User: How does this 66-residue minibinder sit on its target, a bacterial OmpR/PhoB-type domain-containing protein?

Target: MAVSFFMSLENNAIKHIISEQEQYFKSFDINISHDERSDIILKETEKGLILCHSGKIVQSFNKPIKIGEIIDGFLRLKKTLLNEAAKSKALYIQNIVFSPFDMTLGMPSDMQIRLTEKERDFLLALYEAEGKTLSRSQLLQKVWEYADTVETHTLETHVYRLRQKLENIGFGKEPLVTTENGYKLVTKI

Starting binder: SKYRKRIIKIAKKILKKLEKSKDAKERRRLRKLYFKLSQFVKKDEDLAYVLKNLYRQAGIYINENE

A model of the two together, with the target as the first chain:
């Protein structure tokens, strides 16, 4: 995971020392940005420096400051951002937000529709297939753990229910497609 | 290997001098020397990683009269 930060520093000596080591920072996937609109900002204070993310202080550094302490601060921030991304992992089916952990489906900024565990597992299996068709037998085995020889209408009932939920959300292009040999999910716009 | 051990020894010597130096011009020179050493070995990923972390752990300060 790479991050970029803006230096909001008045002290030219500190700015120069950090800039001199730009390649060293890059070796940790930490990029120095010239864009003041960066959500990660390193700011000067009377006591030293602060590292800010989206307007919040996430790390303070009191003088005297080692370059390694600044690197450690960024590494800690990167770990926090990765953990937050993992907890709230959102997948996209075209413009529709699919949240497997929360078991929700809906447009951004709209009320989210709840999914059952089987509806979530079904969509996730198709999403992970990356647009390839999964057969009826593959879906029954992956989601309901049925053997190929077991007959059931459970799959078709869940497809019907999911289609009703997708219709209520709205879409431009049909996302859940029946094919000759099974089903696929159209995730690209 | 003997090669890697020699490089690590050189790296540690540079960092020791850098930590003891009180002259900003000398510290800048030593930081640049360490960077050159790191570029020299960058194709040896394990050794490059060791040098990167040695620098991170060293007493190299950013706000000391520079």
């Amino acid at each position: 995971m790479a991050v970029s930060f803006f230096m909001s520093l008045e002290n030219n000596a500190i700015k120069h020392i950090i800039s001199e080591q730009e390649q060293y920072f890059k070796s940790f996937d930490i990029n120095i940005s010239h864009d003041e609109r960066s959500d990660i900002i390193l700011k000067e204070t009377e006591k030293g420096l602060i590292l800010c993310h989206s307007g919040k202080i996430v790390q303070s550094f009191n003088k005297p400051i080692k370059i390694g302490e600044i690197i450690d601060g960024f590494l800690r921030l990167k770990k926090t951002l990765l953990n937050e991304a993992a907890k709230s992992k959102a997948l996209y089916i075209q413009n529709i937000v699919f949240s497997p952990f929360d078991m929700t489906l809906g447009m951004p900024s709209d009320m989210q529709i709840r999914l059952t565990e089987k509806e979530r597992d079904f969509l996730l299996a198709l999403y992970e297939a990356e647009g390839k068709t999964l057969s009826r037998s593959q879906l029954l085995q992956k989601v309901w753990e049925y053997a190929d020889t077991v007959e059931t209408h459970t799959l078709e009932t869940h497809v019907y229910r999911l289609r009703q939920k997708l219709e209520n959300i709205g879409f431009g292009k049909e996302p859940l497609v029946t094919t000759e040999n099974g089903y696929k999910l159209v995730t690209k716009i | 290997s003997k090669y890697r051990k020699r490089i690590i020894k050189i790296a540690k010597k540079i960092l020791k001098k850098l930590e003891k130096s009180k002259d900003a011009k000398e510290r800048r020179r030593l930081r640049k020397l360490y960077f050159k050493l790191s570029q020299f070995v960058k194709k040896d990923e394990d050794l490059a990683y060791v040098l990167k972390n040695l620098y991170r752990q060293a007493g190299i300060y950013i706000n000391e009269n520079e």

Model: All structures and binding effects here are computed predictions, not experimental measurements. The binder's third helix lays Lys52, Tyr55 and Arg56 across a hydrophobic patch of target Tyr24, Phe28, Ile67 and Ile71. In the following loop, Ile60 and Ile62 pair backbones with target Ile67 and Ile65. From the second helix, Arg31 forms a salt bridge with target Glu20.

User: Each step edits the incumbent, the best binder so far. What comes of alanine in place of Leu33 and phenylalanine in place of Tyr49?

Model: Computed binding goes up, and both edits carry forward. Neither position steadily touches the target before or after, so contacts don't explain the gain.

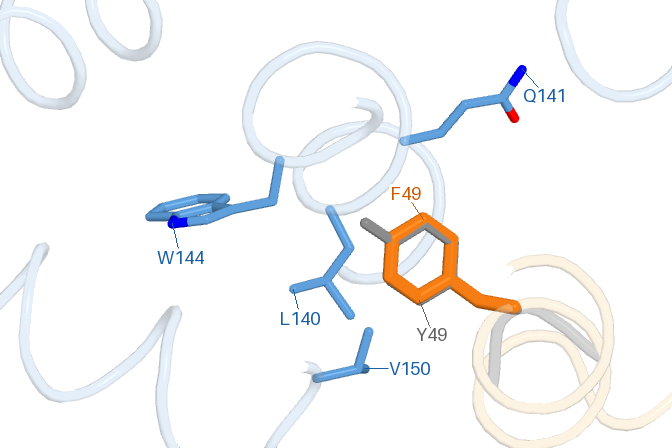
Phenylalanine (orange) in place of Tyr49 (gray, overlaid on the new pose), near target Leu140, Gln141 and Trp144 (blue). Here and below, any dashes link polar atoms that lie close in one sampled model; only those that persist from model to model count as bonds in the text.

User: And histidine in place of Arg56, with tyrosine in place of Ile62?

Model: The pair is predicted to weaken binding greatly and is dropped. No reliable pose emerges. Histidine may miss Arg56's salt bridge to target Asp72, and tyrosine may crowd the target isoleucines around Ile62.

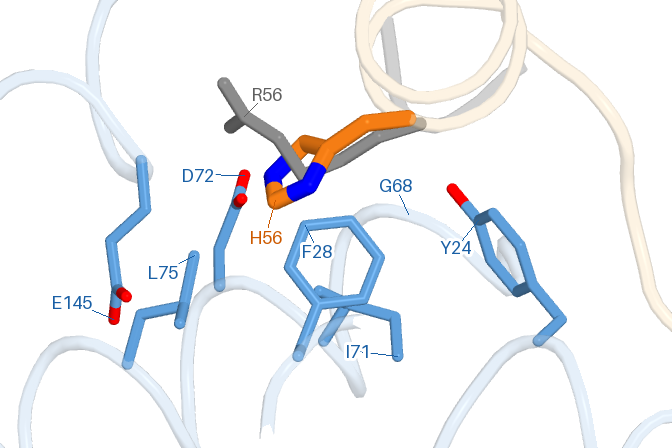
Histidine in place of Arg56, overlaid on the earlier pose near target Phe28, Ile71 and Asp72.

User: What about tyrosine in place of Phe49, isoleucine in place of Val50 and leucine in place of Gly59?

Model: Computed binding goes down, so the incumbent stays. Tyr49 reaches target Leu140, Gln141 and Tyr146, Leu59 rests against target Lys66, and position 50 remains unengaged. Tyr55, however, stops packing against target Gln21, which may offset the additions.

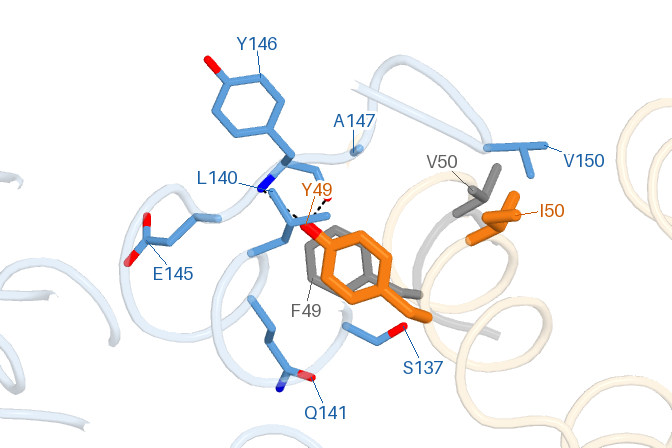
Tyrosine in place of Phe49 and isoleucine in place of Val50, near target Leu140, Gln141 and Tyr146.

User: Isoleucine in place of Arg56 and methionine in place of Gln57?

Model: This variant is far less likely to bind, by the model, and is discarded. Ile56 touches target Gly68 and Ile71 but gives up arginine's contacts with target Tyr24, Phe28 and Asp72. Position 57 has no steady partner either way, so losing the long, charged arginine is the likelier cause.

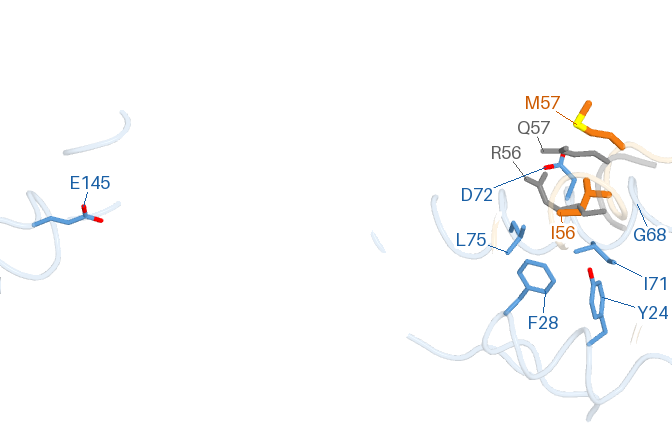
Isoleucine in place of Arg56 and methionine in place of Gln57, near target Phe28, Ile71 and Asp72.

User: How about lysine in place of Arg31 and tyrosine in place of Glu45?

Model: Computed binding falls sharply, and neither edit stays. Lysine keeps the charge but loses the salt bridge to target Glu20, perhaps for lack of reach. Tyr45 only grazes target Ser137, and Glu64 loses its hold on target Ile14 and Lys63.

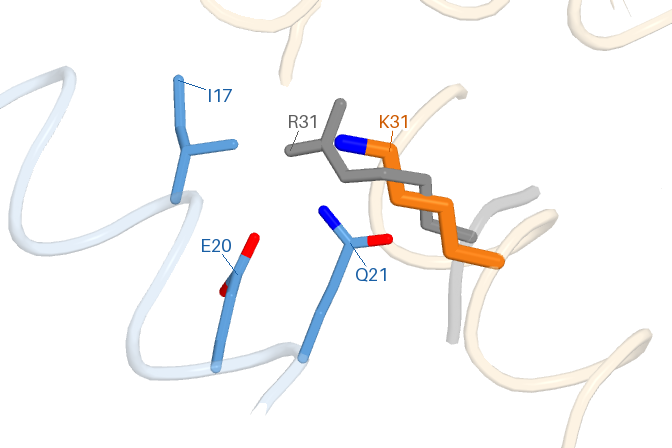
Lysine in place of Arg31, near target Ile17, Glu20 and Gln21.

User: Arginine in place of Asp46, valine in place of Phe49 and methionine in place of Tyr55?

Model: These are predicted to diminish binding, so the incumbent holds. Positions 46 and 49 make no lasting contact. Met55 still meets target Tyr24 but loses target Ile67 and the hydrogen bond to target Gln21, suggesting that tyrosine's ring and hydroxyl matter.

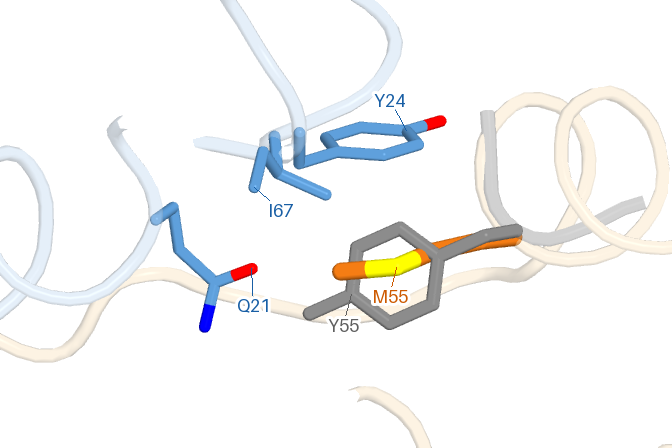
Methionine in place of Tyr55, near target Gln21, Tyr24 and Ile67.

User: What of tyrosine in place of Phe49 with isoleucine in place of Gly59?

Model: By the model, this design is less likely to bind, and it is set aside. Tyr49 gains contact with target Gln141 and Ile59 with target Lys66, which doesn't explain the decline. Possibly a bulky residue strains the loop.

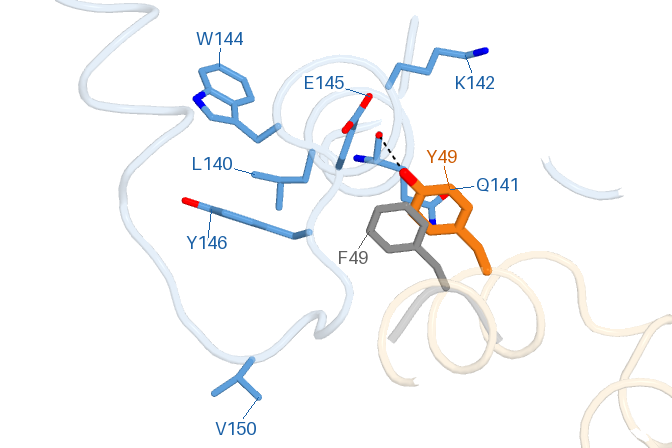
Tyrosine in place of Phe49, near target Leu140, Gln141 and Tyr146.

User: And methionine in place of Ser38, with lysine in place of Gln57?

Model: This step is predicted to boost binding and gives the new incumbent. Two idle positions now engage: Met38 lies against target Tyr24, and Lys57 hydrogen-bonds to the backbone of target Ala147. Either could contribute.

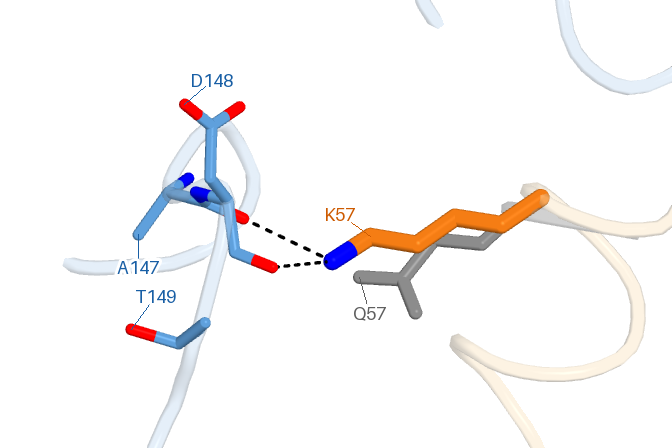
Lysine in place of Gln57, near target Ala147, Asp148 and Thr149.

User: Aspartate in place of Glu45 and glycine in place of Tyr55?

Model: Computed binding drops steeply, and both are rejected. The binder cannot be placed with confidence. Glu45 touches only target Ser137, whereas glycine removes a ring that meets target Gln21, Tyr24 and Ile67 and may loosen the helix, making it the stronger suspect.

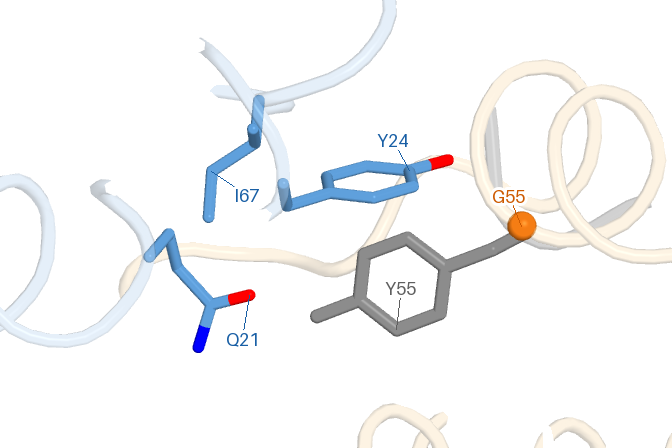
Glycine in place of Tyr55, near target Gln21, Tyr24 and Ile67.

User: What about glutamine in place of Phe35 and arginine in place of Lys57?

Model: Predicted binding is about the same, so the incumbent remains. Gln35 gives up the ring's packing against target Gln21 and Tyr24, and Arg57 loses the bond to target Ala147. Those contacts appear dispensable.

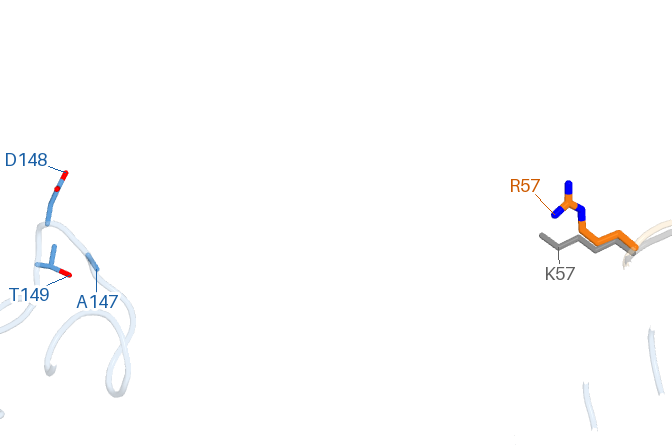
Arginine in place of Lys57, near target Ala147, Asp148 and Thr149.

User: Tryptophan in place of Phe35, glutamate in place of Gly59 and alanine in place of Glu64?

Model: The trio is predicted to weaken binding and isn't kept. Glu59 gains a salt bridge to target Lys66, but Trp35 merely brushes target Tyr24. Ala64 loses a hydrogen bond to target Asn11, packing against target Ile14 and the salt bridge to target Lys63. No single edit can be blamed.

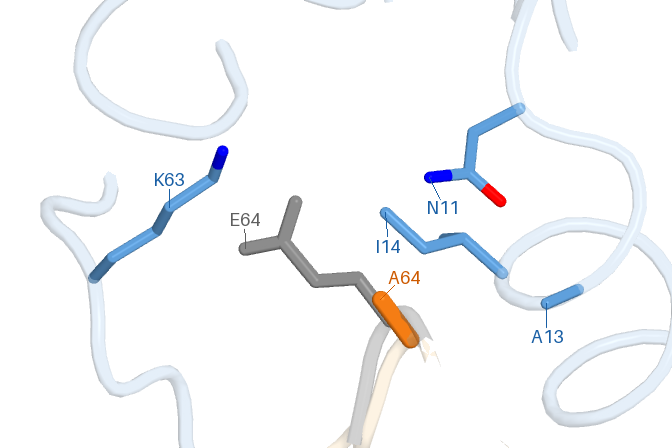
Alanine in place of Glu64, near target Asn11, Ile14 and Lys63.

User: Leucine in place of Phe35, phenylalanine in place of Ala48 and arginine in place of Lys52?

Model: Together they are predicted to strengthen binding, and all join the incumbent. Leu35 keeps target Tyr24 while trading target Gln21 for Glu20. Phe48 newly covers target Ser27, and Arg52 preserves lysine's contacts with target Tyr24, Ser27 and Phe28. Broader coverage of this target helix may outweigh a lost salt bridge between binder Asp46 and target Arg136.

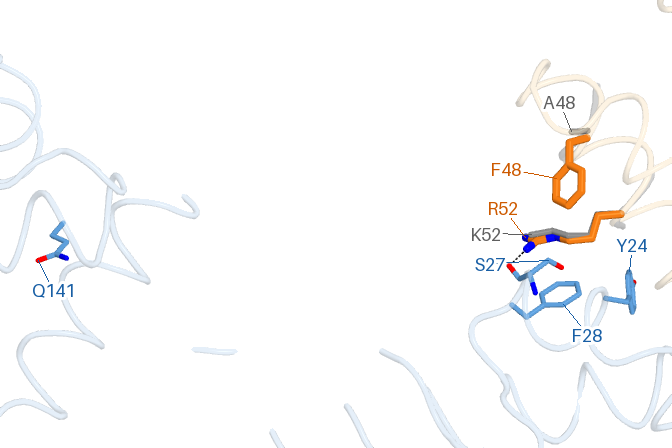
Arginine in place of Lys52 and phenylalanine in place of Ala48, near target Tyr24, Ser27 and Phe28.

User: How about isoleucine in place of Arg31, phenylalanine in place of Leu35 and valine in place of Ile62?

Model: Computed binding goes down, leaving the incumbent standing. All three find hydrophobic partners, and Val62 keeps the backbone pairing, but the salt bridge to target Glu20 disappears. The binder also shifts, parting Phe48 from target Ser27 and Arg52 from target Tyr24, which may add to the cost.

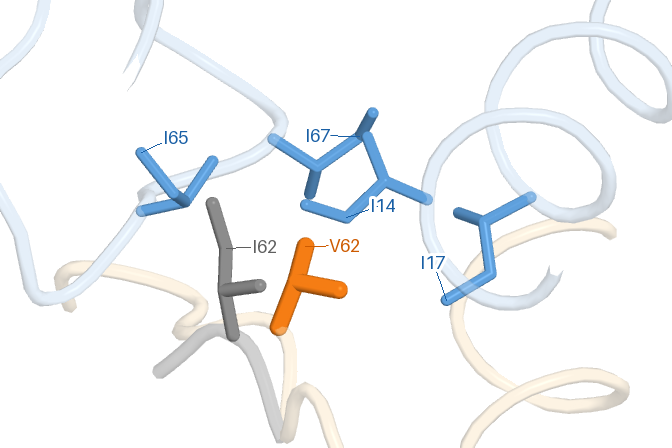
Valine in place of Ile62, with the old binder overlaid on the new pose, near target Ile14, Ile17, Ile65 and Ile67.

User: Lysine in place of Leu35, threonine in place of Arg52 and aspartate in place of Tyr61?

Model: The model makes this variant much less likely to bind, so it is dropped. With no dependable pose, the cause is uncertain. The edits plausibly strip packing from target Tyr24, Phe28 and Lys66, and threonine suits helices poorly.

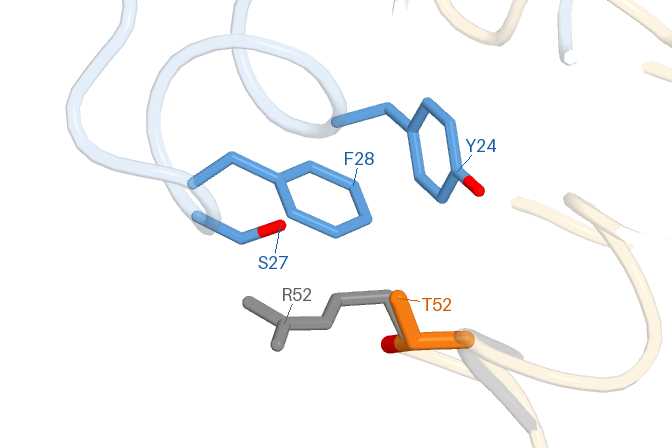
Threonine in place of Arg52, overlaid on the earlier pose near target Tyr24, Ser27 and Phe28.

User: And alanine in place of Gly59, with threonine in place of Glu64?

Model: Computed binding is essentially unchanged, and the incumbent stays. Ala59, like glycine, only skims target Lys66. Thr64 loses contact with target Ile14 and Lys63, suggesting that Glu64's salt bridge contributes little.

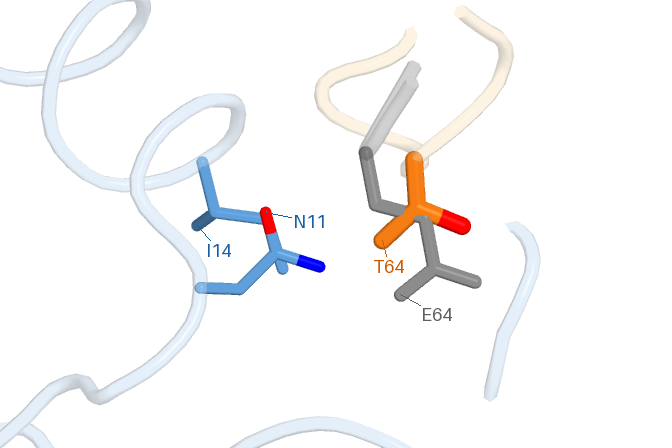
Threonine in place of Glu64, with the old binder overlaid on the new pose, near target Asn11 and Ile14.

User: Which design comes out best overall?

Model: The incumbent from step twelve, which by the model is far more likely to bind than the starting design.

Final binder: SKYRKRIIKIAKKILKKLEKSKDAKERRRLRKAYLKLMQFVKKDEDLFFVLRNLYRKAGIYINENE

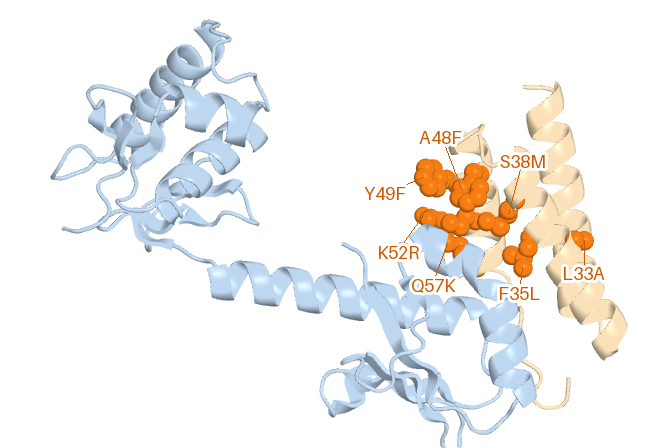
The final complex, with the target pale blue, the binder pale orange and side chains that differ from the start as orange spheres.

User: So what does this target want from a binder?

Model: The predictions favor arginines at binder positions 31 and 56, reaching target Glu20 and Asp72, and tyrosine at 55, hydrogen-bonding to target Gln21 while packing against target Tyr24 and Ile67. Around these, they favor hydrophobic Leu35, Met38 and Phe48 along the target helix bearing Tyr24, with a long, positive side chain at 52. In the binder's loop, they favor Ile60 and Ile62 pairing backbones with the target and nestling among its isoleucines.

Because the edits come in groups, individual roles are inferences. Still, the predictions argue against shortening the arginines, removing the ring at 55, or putting tyrosine at 49 or 62. They also disfavor bulk at 59, even when it adds contacts.